Nanobody mutations against an Actinokineospora DUF2007 domain-containing protein

The target is a DUF2007 domain-containing protein from Actinokineospora.

Target sequence: MTARVVLAEFGQADMHAVARLLRDSGIEVVFAGHGSPDQVVTIAIQEDADAIAVDEHVGMVTARLKEQNAADIEVYDYIDVLTWAAKAKVVTDLTVIVTLW

Starting nanobody, numbered sequentially along the chain: QVQLQESGGGLVQPGGSLRLSCAASGDIDSIPLQGWYRQSPGKQRELVATIFDRIYIYHVYSVKGRFTISRENAKNAWYLQMNSLKPEDTGVYYCHASYGPSDSSWGQGTQVTVSS

Computed backbone of the complex, before any changes:
């Protein structure tokens, strides 16, 4: 099962680069662009995403998810999503990682 | 939780180079993400560079092409090679290890000062 992450850019981070890095690590990425927090939450629910990653407004997005009864979708700052992806890959592809190292 | 210690900071002229080191108390192969942050007085701590999943490297725009993050498994360490230093690079540099959003370790910081 491939993890699916919705990315949104509310601030100044290069979320296109983050998307490329996540995709290179085997994560399925839906890029929501510069949408509002409400739009991003809607996309994440429609896409059945495992997580949302943002460069700002983690708290606001989290609150919107709770309002929509979708609190099972995790919300991360973009650096934390890279950490999560590395953990998911380690758990999912442990044999591959052990072989490469 | 892993203990982190930075070294290699100092005073350097513009155009100079420094190499920062982060020594970890444990096996860095078990750490999903290693990074470097910096903080100037009166500003928030900001990301400089990160390695995740051992090989994927991200540098922020302002340091791309000048700084290089790397790691050395045998020494349980990672590094920041800083070339072509500018006055705006001045700040306290922190190494960072992350196991997840609520599970991070930080060093105590090392001062980098770039001035003529």

All structures and binding effects described here are computed predictions, not laboratory measurements.

What does L33Y+R54L+I57M do to the starting nanobody? Predicted binding is reduced. The binder's Leu33, in CDR1, originally rests against target Ile79, Leu82 and Thr83, while its Arg54 and Ile57 make little or no contact. The variant cannot be placed reliably on the target. Position 33 is the likeliest cause, though this round does not separate the mutations.

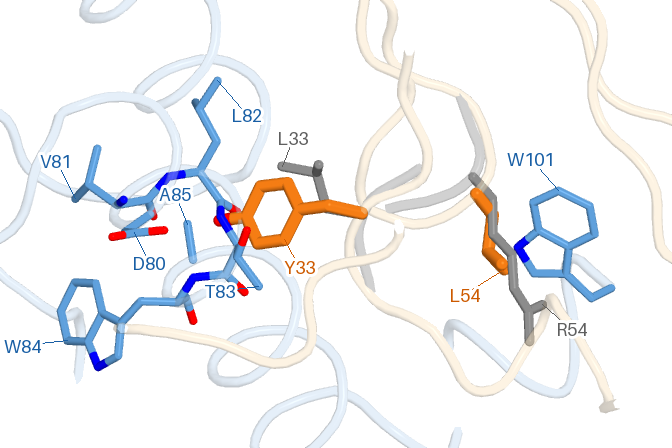
L33Y and R54L are overlaid on the earlier pose near target Leu82 and Thr83, with old side chains gray, new ones orange and target residues blue. Each close-up shows one of several predicted models, with close polar atoms joined by dashes; the text goes by what most predictions agree on, which may be fewer bonds.

How does S98L+P101N in CDR3 fare? It reduces predicted binding and leaves the pose uncertain. In the starting binder, Ser98 hydrogen-bonds to target Thr83, and Pro101 lies against target Tyr76 and Asp80. Leucine lacks serine's hydroxyl, and asparagine is more polar and flexible than proline, so either could contribute.

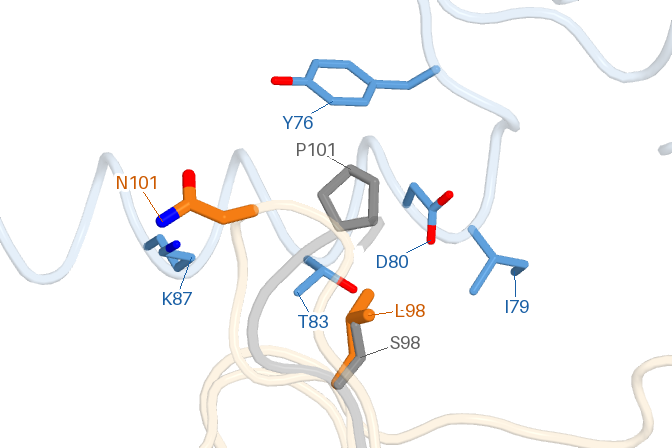
S98L+P101N is overlaid on the earlier pose beside target Tyr76, Asp80 and Thr83.

What follows from F52M alone? Predicted binding is reduced, with no dependable pose. The binder's Phe52, in CDR2, sits on a hydrophobic patch formed by target Leu21, Leu82 and Ala86. Methionine is also hydrophobic, which suggests that this patch prefers a broad, rigid ring to a flexible chain.

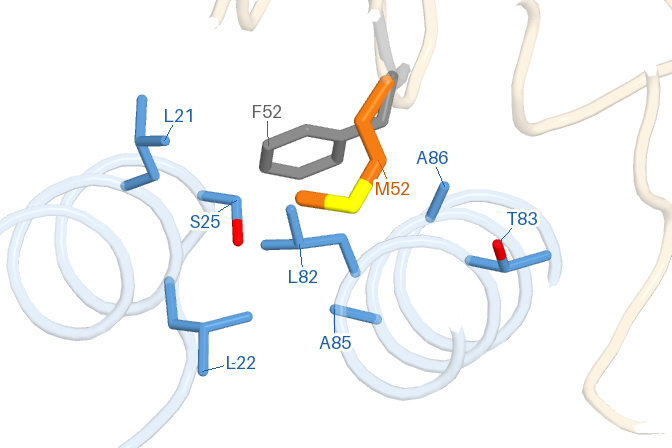
F52M is superimposed on the earlier pose among target Leu21, Leu82 and Ala86.

What is the effect of T50V in CDR2? Predicted binding is improved, and this variant becomes the current lead. Both side chains only graze target Ile79 and Leu82, and the binder's Tyr56 loses a hydrogen bond to target Lys89, so the contacts do not explain the gain. Replacing a hydroxyl with a methyl may suit these nonpolar neighbours.

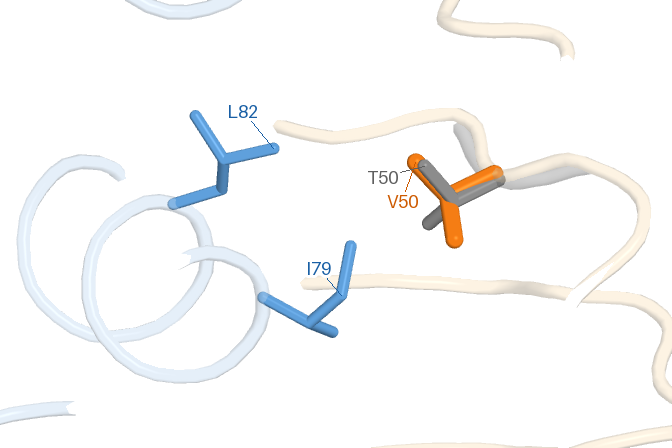
T50V is shown beside target Ile79 and Leu82.

How does L33A+S98D compare with the current lead? Predicted binding is greatly reduced, and no reliable complex emerges. Alanine probably cannot fill the space that binder Leu33 occupies against target Ile79, Leu82 and Thr83. Aspartate meanwhile puts a charge where binder Ser98 hydrogen-bonds to target Thr83. Their separate costs are unknown.

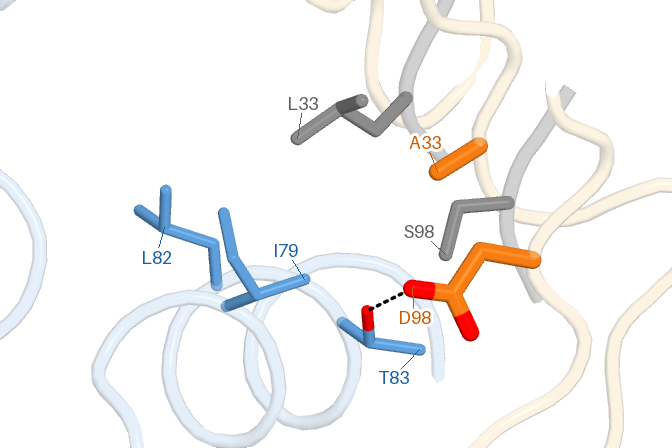
L33A+S98D appears with target Ile79, Leu82 and Thr83.

What happens with Y99R+G100F? This pair reduces predicted binding and gives no trustworthy pose. The binder's Tyr99 hydrogen-bonds through its backbone to target Lys87, while its Gly100 brushes target Asp80 and Thr83. Arginine might repel that lysine, or phenylalanine might restrict a loop shape that glycine allows.

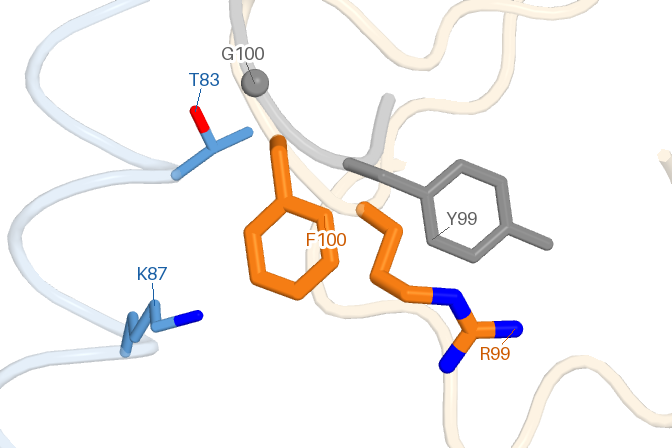
Y99R+G100F appears with target Thr83 and Lys87.

Where does P32R+Y56L+Y99E leave the design? Predicted binding is sharply reduced. In the current lead, Pro32 touches target Thr83 and Lys87, and Tyr99 bonds to that lysine through its backbone. The binder's Tyr56 covers target Leu21, Asp24 and Ser25, hydrogen-bonding to the Asp24 backbone. New charges or the lost tyrosine bond could be responsible, but the variant's pose is too uncertain to tell.

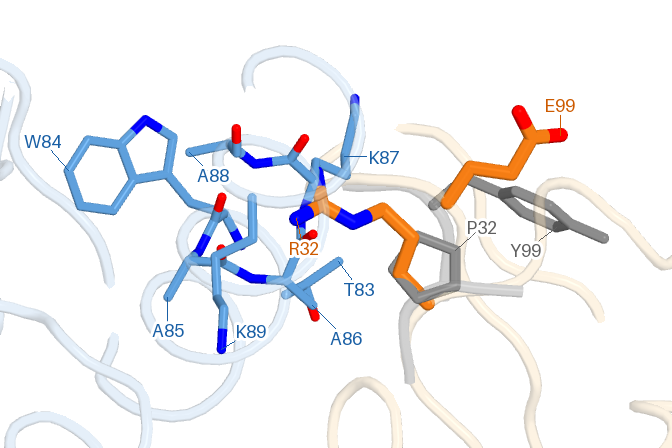
P32R and Y99E are overlaid on the earlier pose near target Thr83, Ala86 and Lys87.

What does R54N+Y58L+P101Y bring? Predicted binding is improved, and all three mutations join T50V in the current lead. The binder's Leu58 keeps tyrosine's contacts with target Ala17 and Tyr78 but trades target Leu21 for Ala13 and Asp14. Position 101 moves from target Tyr76 and Asp80 to Trp84, pairing aromatic side chains, while position 54 has no stable contact before or after.

Elsewhere, binder Tyr56 gains contact with target Arg20 and a hydrogen bond to Asp24, and binder Val60 reaches target Gln12. The binder's Phe52 and Asp53 let go of target Leu82 and Ala86, respectively. A smaller residue at 58 may let the interface settle differently, but no mutation can take sole credit.

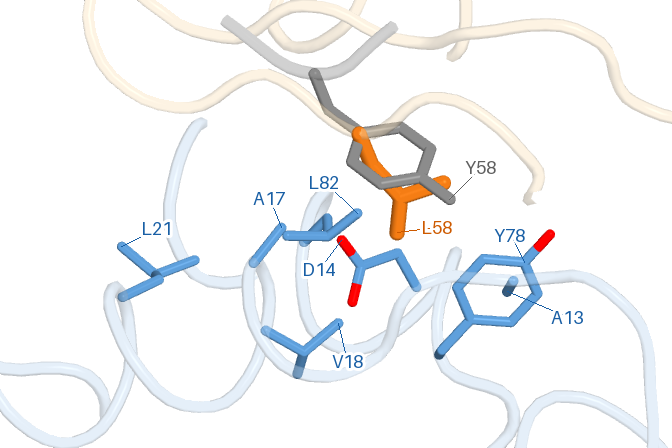
Y58L is shown among target Ala13, Asp14, Ala17, Leu21 and Tyr78.

How does the current lead respond to F52I+L58Y? Its predicted binding is greatly reduced, and its placement becomes unreliable. Isoleucine removes the ring lying against target Leu21, Ala86 and Lys89. Tyrosine restores bulk where leucine fits against target Ala13, Asp14, Ala17 and Tyr78. Both plausibly spoil the match in shape.

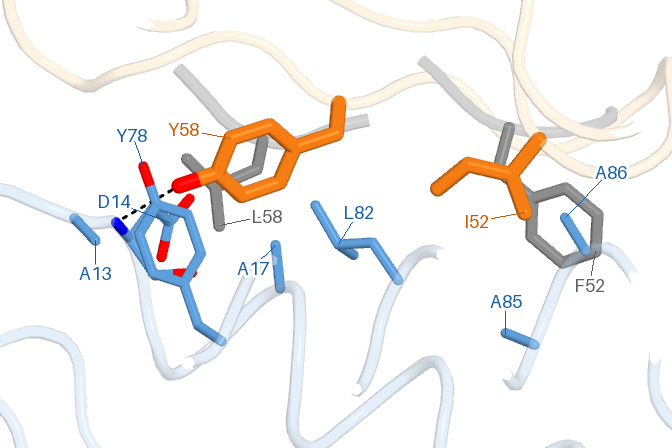
F52I+L58Y appears with target Ala13, Asp14, Ala17, Tyr78 and Ala86.

What comes of L33F+S98I? Predicted binding is essentially unchanged, and neither mutation is kept. The binder's Phe33 retains target Leu82 but loses Ile79, and its Ile98 replaces the hydrogen bond to target Thr83 with packing. Binder Pro32 and Leu58 also shed some contacts. Nonpolar replacements seem tolerable here, at least together.

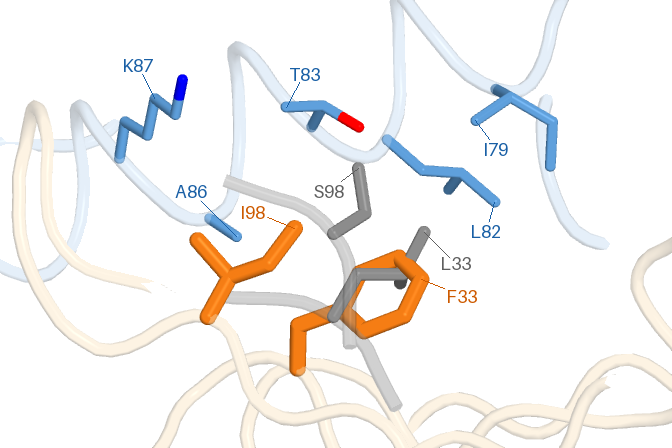
L33F+S98I is shown beside target Ile79, Leu82 and Thr83.

What does Y56E+H59N do in CDR2? It reduces predicted binding. The binder's Glu56 keeps none of tyrosine's contacts with target Arg20, Leu21 and Asp24, perhaps partly because the aspartate repels it. Binder Asn59 gains a backbone-to-backbone hydrogen bond with target Asp14, which histidine only skims. That apparently cannot compensate, particularly as binder Phe52 and Leu58 lose packing too.

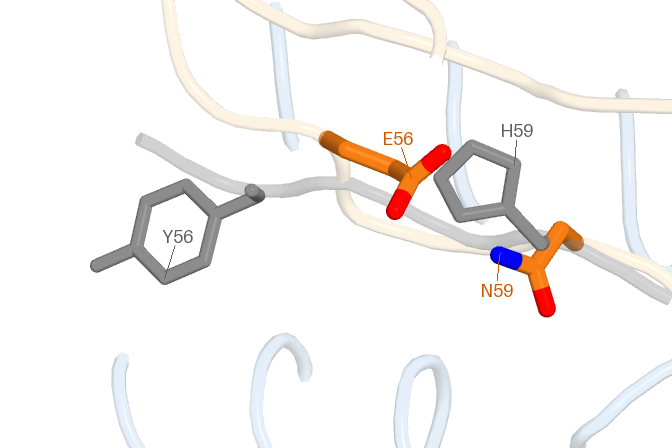
Y56E+H59N is shown with the old binder laid onto the new pose and no target residue close enough to draw.

How does G100D fare alone? Predicted binding stays about the same, so the current lead stands. Whereas glycine hardly reaches target Thr83, the binder's Asp100 lies against target Lys87 and forms a salt bridge with it. Binder Ser98 loses its hydrogen bond to target Thr83, so one polar interaction may simply replace another.

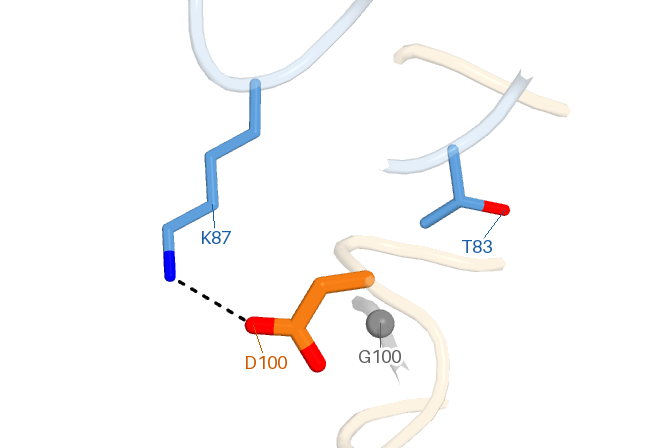
G100D appears beside target Thr83 and Lys87.

What about L33Y by itself? Predicted binding is strongly reduced. Leucine nestles against target Ile79 and Leu82, whereas tyrosine only grazes Ile79. The binder's Phe52 trades target Ala86 for Leu82, and its Ser98 loses the bond to target Thr83. Since phenylalanine is tolerated alongside S98I, the likely problem is a hydroxyl in a hydrophobic site.

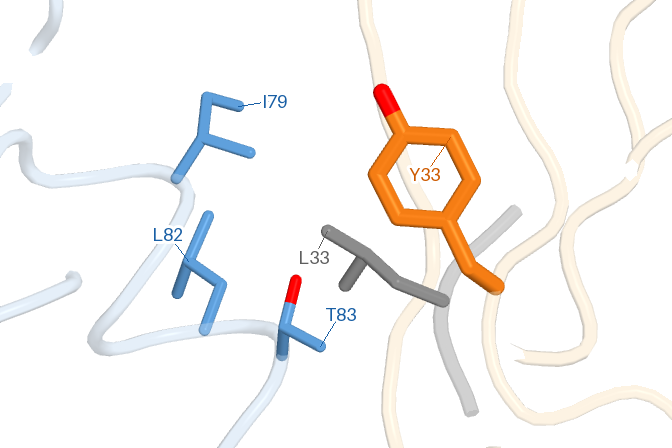
L33Y is shown with target Ile79, Leu82 and Thr83.

What results from P32A+I55T? Predicted binding is roughly unchanged, and the pair is not carried forward. The binder's Ala32 keeps proline's contact with target Lys87 but loses Ala86. Its Thr55 makes a backbone hydrogen bond to target Arg20, which isoleucine scarcely touches. The loss and gain may cancel, or both may matter little.

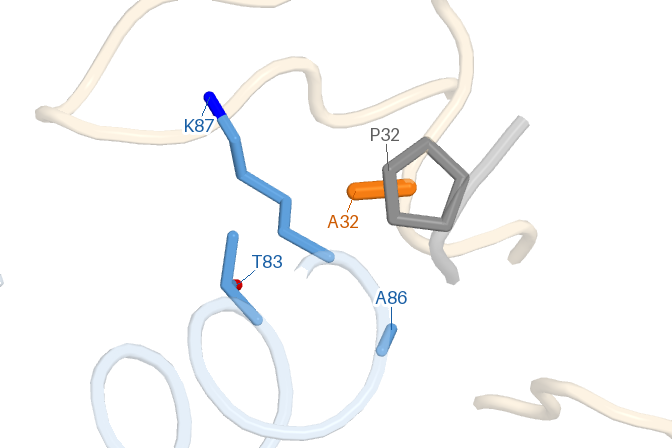
P32A is shown with target Thr83, Ala86 and Lys87.

What happens with P32L+G100D? Predicted binding is greatly improved, and both mutations enter the current lead. The binder's Leu32 touches target Ala86 and Lys87, as proline does, and its Asp100 forms the salt bridge to Lys87. Binder Tyr101 adds target Thr83 and Lys87, and binder Lys64 settles against target Asp14, although binder Ser98 and Tyr99 lose their hydrogen bonds.

Because G100D alone makes little difference on the same background, Leu32 appears decisive, either alone or together with Asp100. It may fill the surface better or free the CDR1 backbone from proline's constraint.

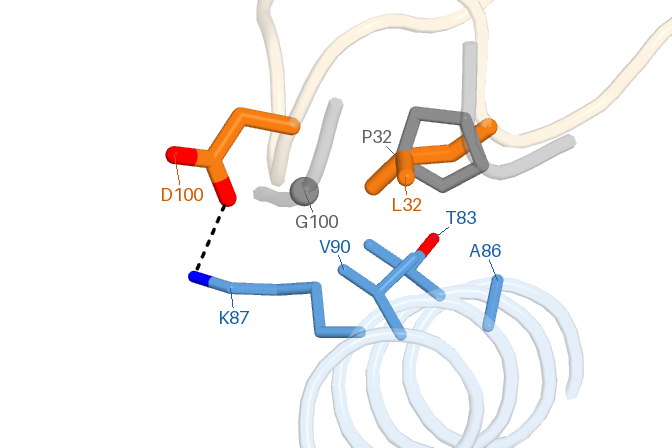
P32L+G100D appears among target Thr83, Ala86, Lys87 and Val90.

How does I57L+S98I compare? It leaves predicted binding about the same and is not retained. Position 57 merely brushes target Ala17 with either side chain. Position 98 goes from skimming target Thr83 to skimming Ile79 as well, while binder Leu33 gains contact with Thr83. Both mutated positions seem peripheral in this pose.

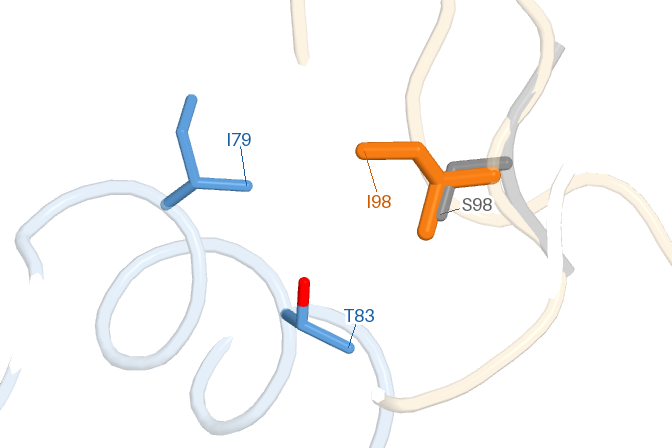
S98I is shown beside target Ile79 and Thr83.

What is the effect of F52M+Y56H+L58F? Predicted binding is greatly reduced. The binder's Met52 keeps phenylalanine's partners, but its His56 holds only target Leu21, losing Arg20 and the hydrogen bond to Asp24. Binder Phe58 exchanges target Ala13, Asp14 and Tyr78 for Leu82, and binder Lys64 loses its packing against Asp14. All three mutations may contribute, given the earlier cost of F52M alone.

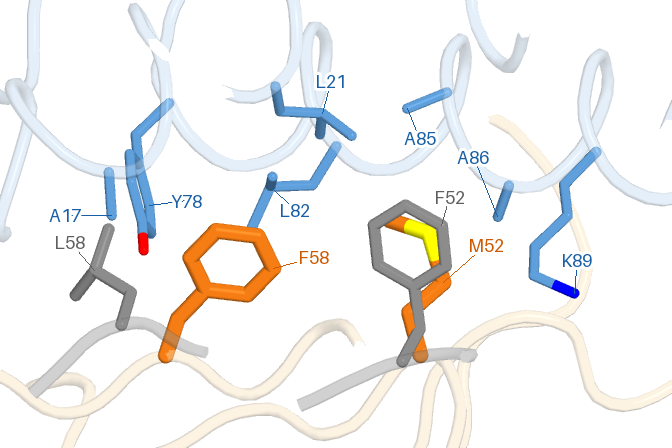
F52M and L58F appear among target Ala17, Leu21, Tyr78, Leu82 and Ala86.

What does L33H do? It sharply reduces predicted binding. Histidine still touches target Leu82, but binder Leu32 loses target Lys87, and binder Phe52 moves from target Ala85 and Ala86 toward Ala17 and Leu82. As with tyrosine, a ring bearing polar atoms seems to suit this site poorly and to unsettle its neighbours.

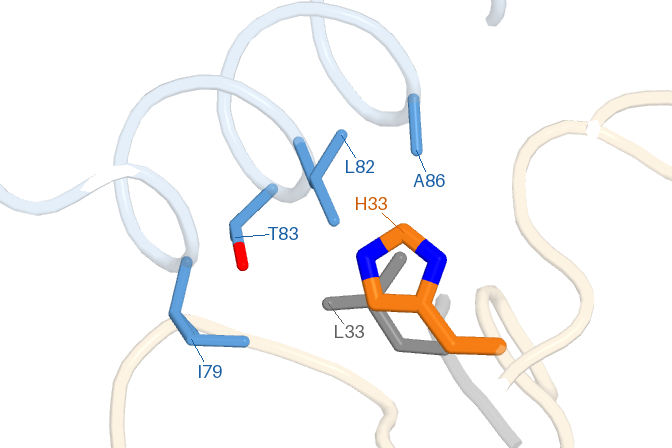
L33H is shown with target Ile79, Leu82, Thr83 and Ala86.

How does L58Y+Y101I fare? Predicted binding is greatly reduced, and the pose shifts. The binder's Tyr58 leaves leucine's site for target Arg20 and Leu21. Its Ile101 keeps target Asp80 and Trp84 and adds Tyr76, but loses Thr83 and Lys87. New framework contacts from binder Tyr37 and Gln44 apparently fail to offset these changes and further losses at binder Leu47, Phe52 and Tyr56.

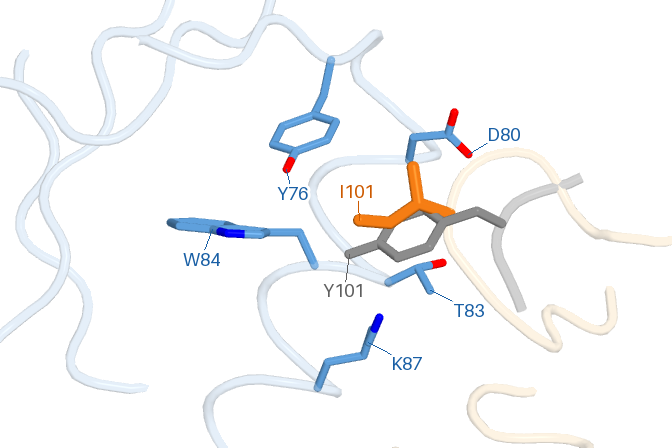
Y101I appears among target Tyr76, Asp80, Thr83, Trp84 and Lys87.

The best design overall carries P32L+T50V+R54N+Y58L+G100D+P101Y. Its predicted binding is greatly improved over the start, and its interface is modelled with confidence.

Final sequence: QVQLQESGGGLVQPGGSLRLSCAASGDIDSILLQGWYRQSPGKQRELVAVIFDNIYILHVYSVKGRFTISRENAKNAWYLQMNSLKPEDTGVYYCHASYDYSDSSWGQGTQVTVSS

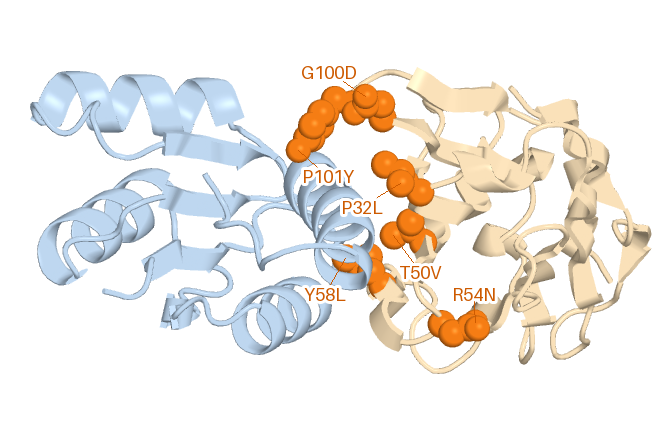
The whole final complex shows the target in pale blue, the binder in pale orange and side chains that differ from the start as orange spheres.

What does this target want from a binder? The predictions favor well-fitted hydrophobic side chains against its helices: Leu32 on target Ala86 and Lys87, Leu33 on target Leu82, and the Phe52 ring across target Leu21, Ala85, Ala86 and Lys89. Valine is preferred to threonine at binder position 50.

On evidence from combined mutations, they also favor Tyr56 for packing and hydrogen bonding at target Asp24, a compact Leu58 near target Ala17 and Tyr78, and an aromatic Tyr101 against target Trp84. The binder's Asp100 pairs with target Lys87, though that bridge brings no clear gain alone. Framework residues Val60, Tyr61, Ser62 and Lys64, never varied here, add packing and polar bonds along the target loop from Glu9 to Asp14.

The predictions disfavor polar rings at binder position 33 and methionine at 52. Less directly, they argue against alanine at 33, isoleucine at 52, replacing the tyrosines at 56 or 101, and returning an aromatic ring to 58. An added hydrogen bond or salt bridge is not expected to help much if the surrounding packing is lost.